# Fitting a helical minibinder to a VapC toxin

How can a small helical protein hold a surface that is partly oily and partly charged? This site, on a VapC family toxin from a type II toxin-antitoxin system of the FCB group of bacteria, mixes aromatic and aliphatic side chains with several acids and an arginine. A binder has to shield the nonpolar parts from water without stranding the charges beside them.

Target sequence: MDTGGAGEKAAVIVTPDASVILKWVLPGDDEQDTDAALSLRDEAVAGALDLVVPQLWIYEVGNTLARRFPDDAEELLASLADFGMTEARLDSNWRTRAIALSVRYGVAFYDAAYHSVALGCGGVFVTADERYVRRASSAGGISSLRLWRTP

Starting design, a minibinder of 69 residues: MSRRERIRRLRRGIRATKAEIRRVKREIKRAKARGDKAERKRLQAILLYLLGKKLRLKRELKRAEAAGQ

Predicted complex (target, then binder):
């Protein structure tokens, strides 16, 4: 009888934004950021990460794909949606945090929406947007894609 | 290698990648039908890679075609 074998730790929660998600399917000029994004995706497949995003992710990604790659956009978006990231419920607590982040740090609300999801679920917002990271790093729960390492 | 040969090679690569995409999509359907969540997720990552490869090849093809104007 194994009474000491329980206690699997929960997967680390990560909230990638559109800048990270798009790197899973689009060629980029920055190999380091692309490699980091692919590593994050692969760790989610392996079960080391739980990916949690606000529902707005699909609007941002879909807008980019439709504008830049109209012939491939539907197939790409379908494949990203079928990958099956968890979509957070966007309640009054999320709304309060997202506004507070945007106002306090002078960051765009749509970016703060992802950061608010991460804070609300005890996870880390991972973004390729270095300006956001510099502005809001003191709020915690954030990492640049380039510096992200799965614990 | 000549521009024409590069263009022909890129077109062949795109067709081969499309065929791989169709095969992986069939494998995803089979994994979904049998409830194999781990295999489905693994195959979804492969599909994302193949879609990205197709886009890279299409971008390279457009550049090769534009170089001849």
């Amino acid at each position: 009888m194994d009474t000491g074998g329980a206690g699997e730790k929960a997967a680390v929660i990560v909230t990638p934004d559109a800048s990270v998600i798009l790197k899973w399917v689009l060629p980029g000029d920055d190999e380091q950021d692309t490699d980091a994004a692919l590593s994050l995706r692969d760790e989610a497949v392996a079960g080391a990460l739980d990916l949690v995003v606000p529902q707005l992710w699909i609007y941002e990604v879909g807008n980019t794909l439709a504008r830049r790659f109209p012939d491939d956009a539907e197939e790409l978006l379908a494949s990203l949606a079928d990958f099956g990231m968890t979509e957070a419920r966007l309640d009054s607590n999320w709304r309060t945090r997202a506004i507070a982040l945007s106002v306090r740090y002078g960051v765009a609300f749509y970016d703060a929406a992802y950061h608010s999801v991460a804070l609300g679920c005890g996870g880390v917002f991972v973004t390729a947007d270095e300006r956001y990271v510099r502005r809001a790093s003191s709020a915690g729960g954030i990492s640049s894609l380039r510096l992200w390492r799965t614990p | 290698m000549s521009r024409r040969e590069r263009i022909r090679r890129l077109r062949r690569g795109i067709r081969a990648t499309k065929a791989e995409i169709r095969r992986v999509k069939r494998e995803i359907k089979r994994a979904k039908a049998r409830g194999d969540k781990a295999e489905r997720k693994r195959l979804q990552a492969i599909l994302l890679y193949l879609l990205g490869k197709k886009l890279r090849l299409k971008r390279e093809l457009k550049r090769a075609e534009a170089a001849g104007q």

Every effect here comes from comparing predicted interfaces, so structures and outcomes alike are computed, not measured. Each trial makes one or more swaps in the binder and is judged against the parent sequence, the best design up to that point.

## 1. What happens when Q44R, L48F and L51F are made together?

The trio is predicted to diminish binding greatly. In the parent sequence, these second-helix residues line the interface: Q44 meets the target's D82 and F83, L48 sits among its V25, S79, L80 and F83, and L51 rests on its E75 and L76. The variant cannot be placed reliably on the target, so no single swap can be blamed.

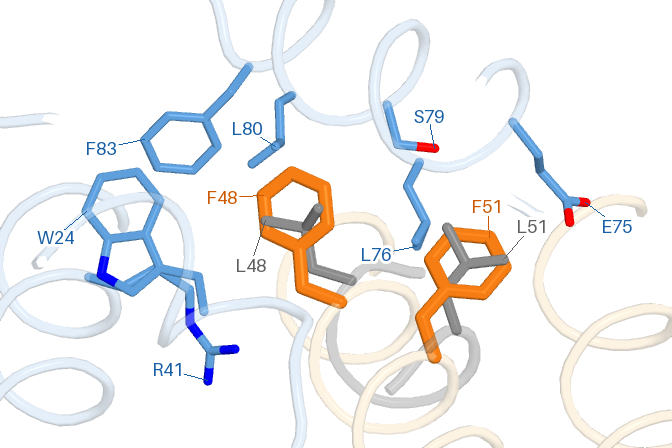
L48F and L51F near target residues including L76, L80 and F83, with old side chains gray, new ones orange and the target's residues blue. The close-ups each come from a single predicted structure, whose polar contacts are dashed; the text counts only contacts that most of the models share.

## 2. How does the design fare with I21M, Q44Y and L48Y?

This variant is expected to be a far weaker binder. I21, on the first helix, only grazes the target's E75 in the parent sequence, while the tyrosines replace well-engaged residues. A hydroxyl at position 48 may be costly to bury, but the binding arrangement is too uncertain to show a cause.

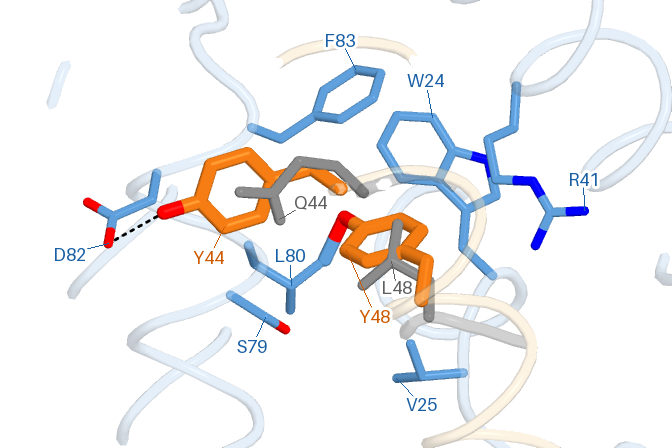
L48Y and Q44Y with target residues including V25, L80, D82 and F83.

## 3. What comes of I21M, K25M and L47F?

These swaps are predicted to destabilize the complex severely. The binder's K25 forms a salt bridge with the target's E75, which methionine cannot do, while I21 and L47 make only glancing contact. Losing that charge pair is a plausible cause, though again no dependable structure emerges.

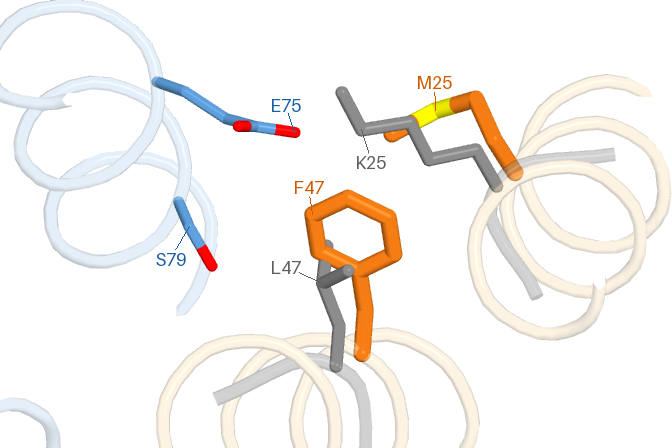
L47F and K25M beside the target's E75 and S79.

## 4. What do A45G and K54Y do as a pair?

The pair is computed to be unfavorable. The binder's A45 rests against the target's R41, which glycine merely brushes, and glycine also tends to loosen a helix. Tyrosine at 54 gives up the lysine's salt bridges to the target's D72 and E75 for a faint touch on D72. Either loss could account for the result.

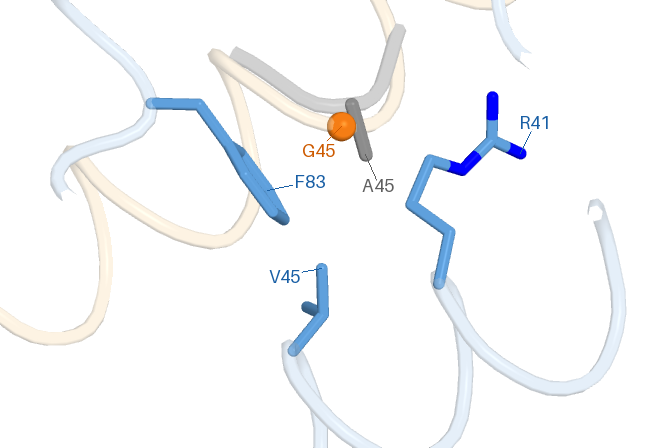
A45G with the target's R41, V45 and F83.

## 5. Does R56S make a difference?

Predicted binding is essentially unchanged. The binder's R56 hardly reaches P27 in a target loop, whereas serine settles against it. Elsewhere, binder Q44 gains hydrogen bonds to target S79, and binder K54 loses its salt bridge to target D72. These shifts may offset one another. The starting design remains the parent sequence.

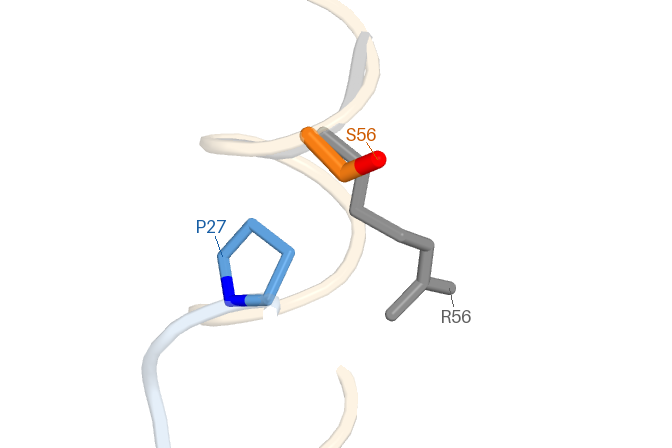
R56S next to the target's P27.

## 6. What is the effect of L48D?

The swap is computed to be neutral. Aspartate gives up leucine's contact with the target's L80 and F83, but stays against V25, forms a salt bridge with the target's R41 and hydrogen-bonds to its S79. The binder's R40 and Q44 also gain hydrogen bonds, while its K54 lets go of target D72. Polar partners at the rim of this oily patch apparently make up for the lost packing. The swap is not kept.

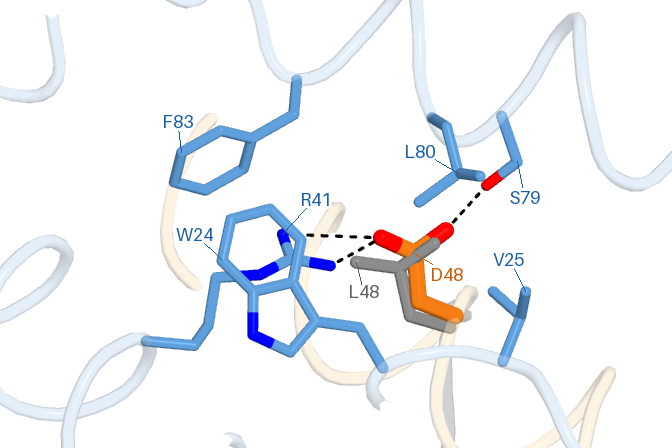
L48D among target residues including V25, R41, S79 and F83.

## 7. How does the complex respond to L55G?

This single swap is predicted to destabilize it sharply. The binder's L55 fits among the target's P27, F69, D72 and L76, and glycine retains only a trace of contact with D72. Binder R59 now leans on F69, evidently too little to compensate. The likely costs are an unfilled nonpolar hollow and a more flexible helix.

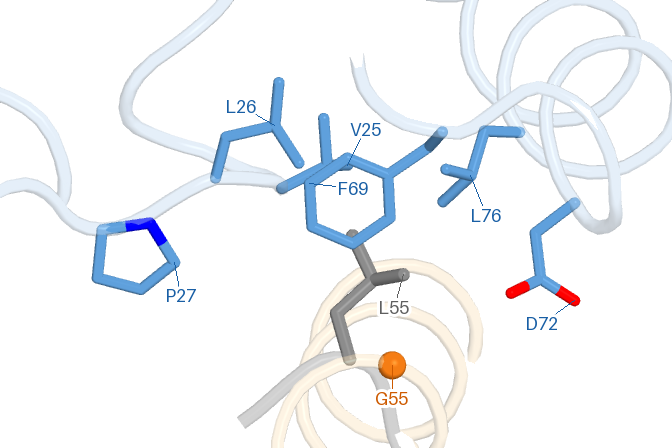
L55G with target residues including P27, F69, D72 and L76.

## 8. What follows from combining Q44Y with L48F?

The combination is predicted to boost binding, and it becomes the parent sequence. Tyrosine keeps the glutamine's neighbors, the target's D82 and F83, but offers them a broad ring. Phenylalanine retains all the leucine's partners and also reaches the target's W24 and R41. Fuller coverage of the patch probably explains the gain, though the credit cannot be divided.

Each swap appeared earlier in a much poorer variant. That turns suspicion toward Q44R or its combination with the other swaps in trial 1, and toward I21M or the hydroxyl of Y48 in trial 2.

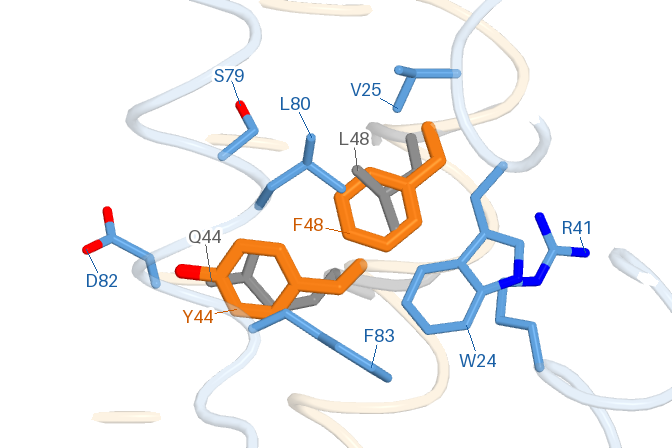
L48F and Q44Y against target residues including W24, R41, D82 and F83.

## 9. Where do Y44D, L51F and K58R lead?

The result is expected to be a much weaker binder. Aspartate at 44 keeps contact with the target's F83 but not its D82, and the binder's K41 slips off F83. The other swaps look milder: F51 adds target S79 to the leucine's contacts, and R58 preserves the salt bridge to target D72. Replacing a ring with a short acid near another acid is the likeliest problem.

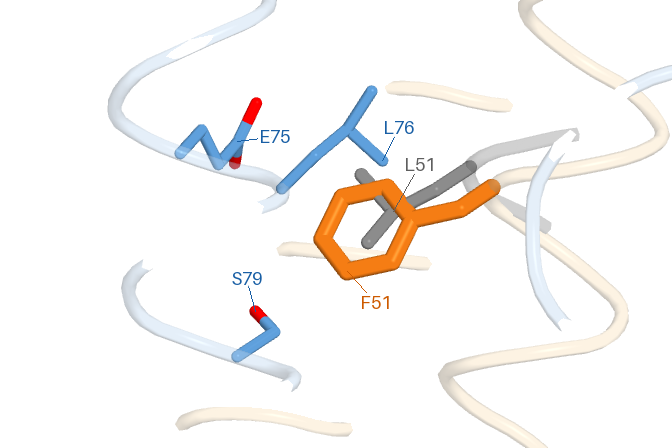
L51F with the target's E75, L76 and S79.

## 10. What does Y44E do alone?

It is computed to be unfavorable. Glutamate still lies against the target's D82 and F83, but now puts negative charge close to D82, and the binder's L55 loses touch with target P27. Repulsion and the missing ring probably both contribute, which supports the reading of Y44D in trial 9.

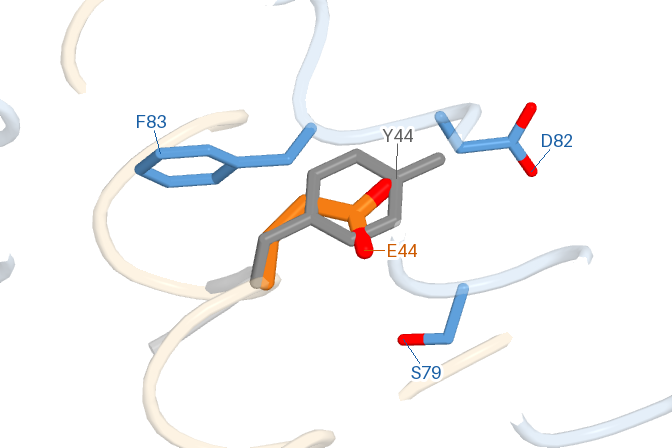
Y44E beside the target's S79, D82 and F83.

## 11. How does K41M affect the complex?

The swap is predicted to stabilize it, and is carried forward. The binder's K41, on the second helix, lies against the target's V45 and F83 without forming a salt bridge. Methionine keeps those contacts and adds the target's A44. A similarly long, flexible chain with no charge to bury seems better suited to these nonpolar neighbors.

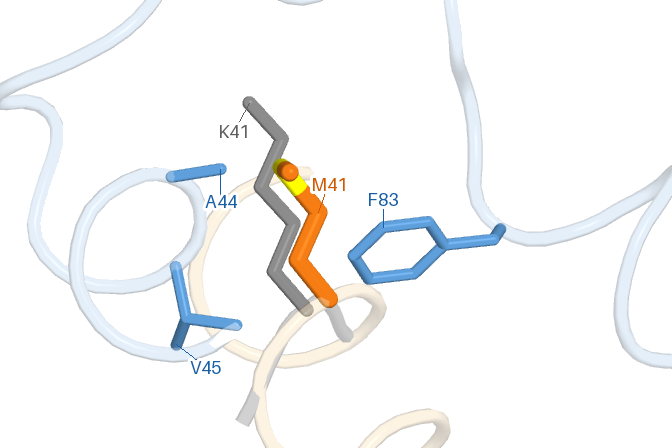
K41M with the target's A44, V45 and F83.

## 12. What results from K25I with L47Y?

Together they are predicted to diminish binding steeply. Isoleucine at 25 makes no lasting contact, so the salt bridge and packing with the target's E75 both disappear. Tyrosine at 47 sits more firmly on the target's S79 than leucine does. As in trial 3, losing K25 is a likely cause, but both trials also put a ring at 47, so neither isolates it.

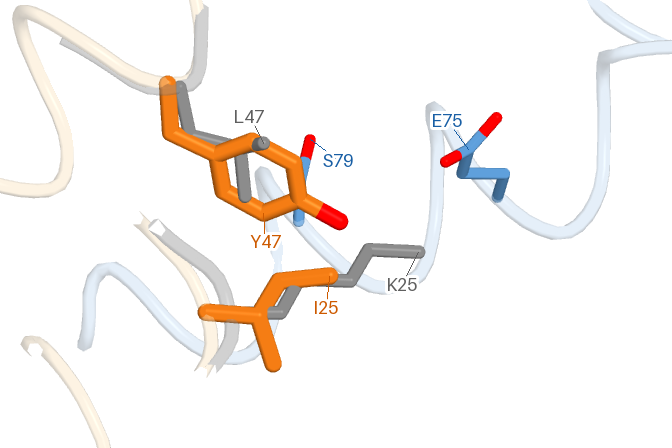
L47Y and K25I near the target's E75 and S79.

## 13. How do F48I, L55K and K58S play out?

The set is computed to be highly unfavorable. Isoleucine at 48 no longer reaches the target's W24 and R41. Lysine at 55 keeps only target F69 among the leucine's partners, and serine at 58 drops the salt bridge to target D72. The binder's K54 also parts from target E75. With packing and charge pairing eroded at once, the loss cannot be assigned to one swap.

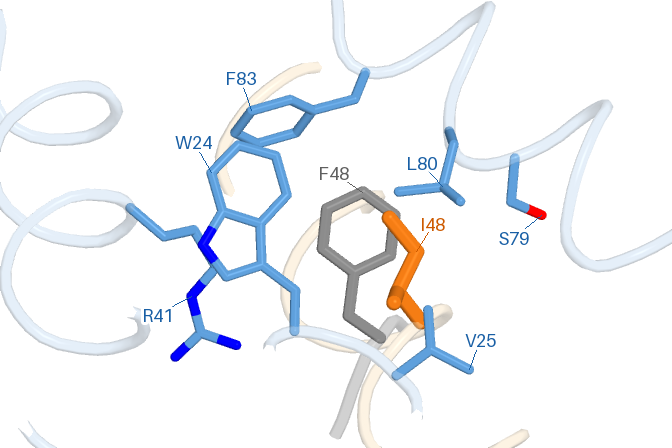
F48I among target residues including W24, V25, R41 and F83.

## 14. Do G13A, R30K and R59E alter the picture?

The variant is expected to bind about as well as the parent sequence, and is set aside. Positions 13 and 30, on the first helix, have no steady contact with the target before or after. Glutamate at 59 loses the arginine's contact with target P27, which suggests that this contact contributes little.

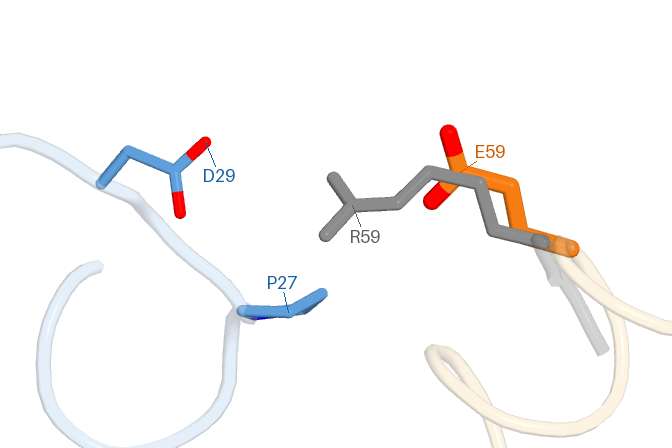
R59E near the target's P27 and D29.

## 15. What is the net effect of R40E, F48W and G52I?

Predicted binding stays about level, so the parent sequence stands. Tryptophan at 48 covers much the same patch as phenylalanine and hydrogen-bonds to target S79. Isoleucine at 52 reaches the target's V25, L26 and P27, while glutamate at 40 loses the arginine's faint contacts. Binder Y44 gains a hydrogen bond to the backbone of target D82 but leaves S79, and binder A45 leaves target R41. The added bulk seems to redistribute contact without improving the fit.

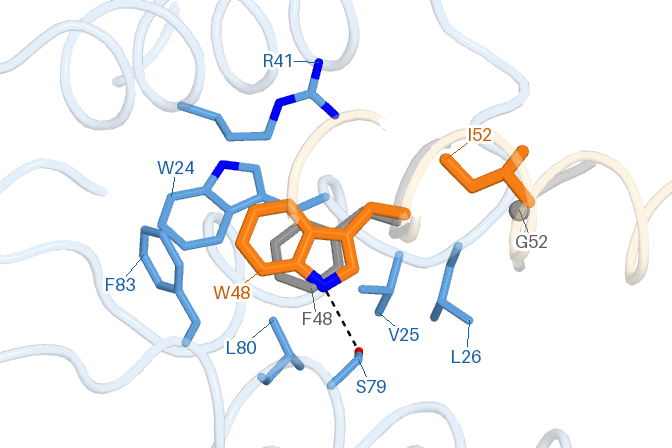
F48W and G52I with target residues including W24, V25, L26 and S79.

## 16. What do R9Q, L51F and K54R bring?

This variant is expected to be a stronger binder, and it becomes the parent sequence. Phenylalanine at 51 extends from the target's E75 and L76 to its S79. Arginine at 54 keeps the salt bridges to target D72 and E75, while position 9 stays away from the interface.

Nearby, binder K32 meets target D82, binder L55 trades target L76 for L26, and binder F48 leaves target R41. The larger ring and arginine's broad charged group may both help, but neither is tested alone. L51F also featured in trials 1 and 9, so its value cannot be read apart from its companions.

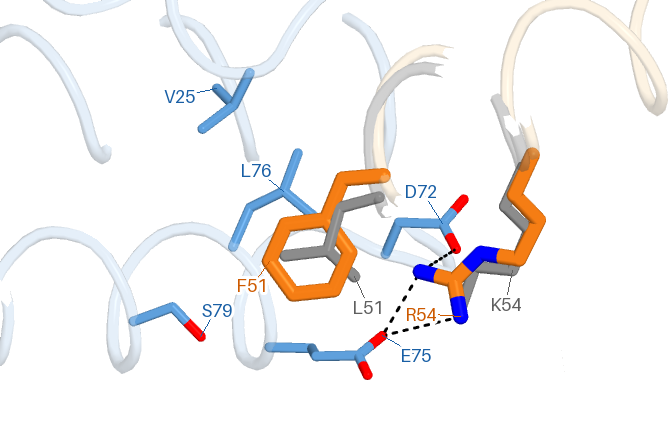
L51F and K54R with target residues including D72, E75, L76 and S79.

## 17. What changes with K58R by itself?

The swap is computed to be neutral and is not adopted. Arginine forms the same salt bridge to target D72 as lysine, although binder L55 loses contact with that aspartate. Either positive side chain appears to serve, which makes K58R an unlikely culprit in trial 9.

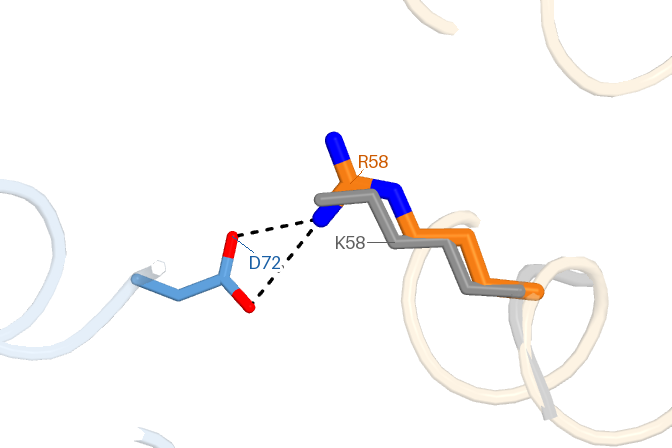
K58R facing the target's D72.

## 18. How does the design take R40H, L47P and F51W?

The swaps are predicted to destabilize the complex badly. Histidine preserves the arginine's hydrogen bond to the backbone of target D82. Proline removes a marginal contact with target S79, and tryptophan shifts from S79 toward target D72. Binder K25 exchanges its salt bridge with target E75 for a hydrogen bond to S79, and binder M41 loses target A44. A mid-helix proline, which cannot donate a backbone hydrogen bond, may distort the binding face, though the bulkier ring could contribute.

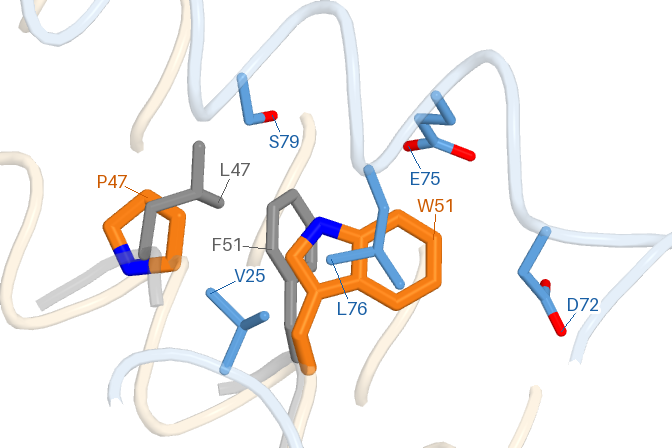
F51W and L47P with target residues including D72, E75, L76 and S79.

## 19. What does R56F do?

It leaves predicted binding much as it is, and is not kept. Phenylalanine lies against the target's P27, which arginine only skims. Serine does likewise in trial 5, also without benefit, so position 56 appears to be a tolerant edge of the interface.

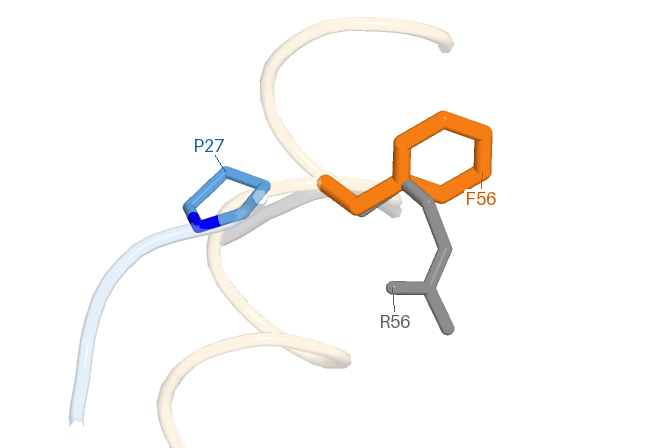
R56F beside the target's P27.

## What does this target want from a binder?

The best design comes from trial 16 and carries R9Q, K41M, Q44Y, L48F, L51F and K54R. It is expected to be a far stronger binder than the start, and its interface is predicted with confidence.

Final sequence: MSRRERIRQLRRGIRATKAEIRRVKREIKRAKARGDKAERMRLYAILFYLFGKRLRLKRELKRAEAAGQ

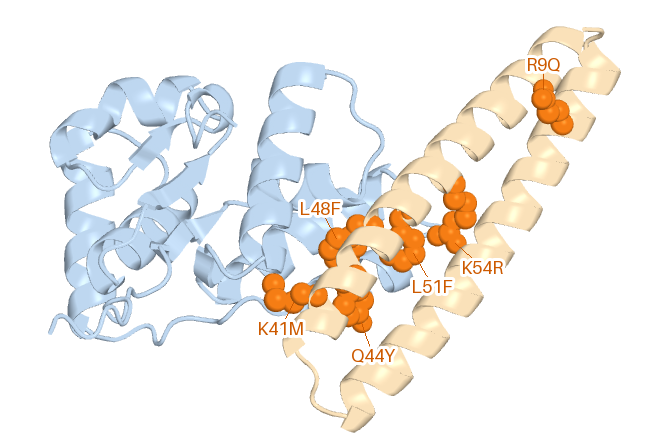
The final complex, with the target pale blue, the binder pale orange and side chains that differ from the start as orange spheres.

The predictions favor a nonpolar stripe along the binder's second helix. Methionine at 41 suits the target's A44, V45 and F83. Tyrosine at 44 lies over the target's F83 and hydrogen-bonds to its D82, while phenylalanine at 48 covers its W24, V25, L80 and F83. Phenylalanine at 51 meets the target's L76, and leucine at 55 fills the space by its P27 and F69. Among these, methionine at 41 and leucine at 55 have direct support from single swaps, as does tyrosine over glutamate at 44. Position 48 allows alternatives, since aspartate matches leucine when it pairs with the target's R41.

Around the stripe, the predictions favor positive side chains facing the target's acids: K25 toward E75, R54 toward D72 and E75, and lysine or arginine at 58 toward D72. The binder's K32 and R59 also pair with the target's D82 and D29, though positions 56 and 59 seem forgiving.

The predictions argue against an acid at 44 and against emptying position 55. Less certainly, because the swaps come in groups, they also disfavor removing the charges at 25, 54 or 58 and putting glycine at 45 or proline at 47 in the binding helix.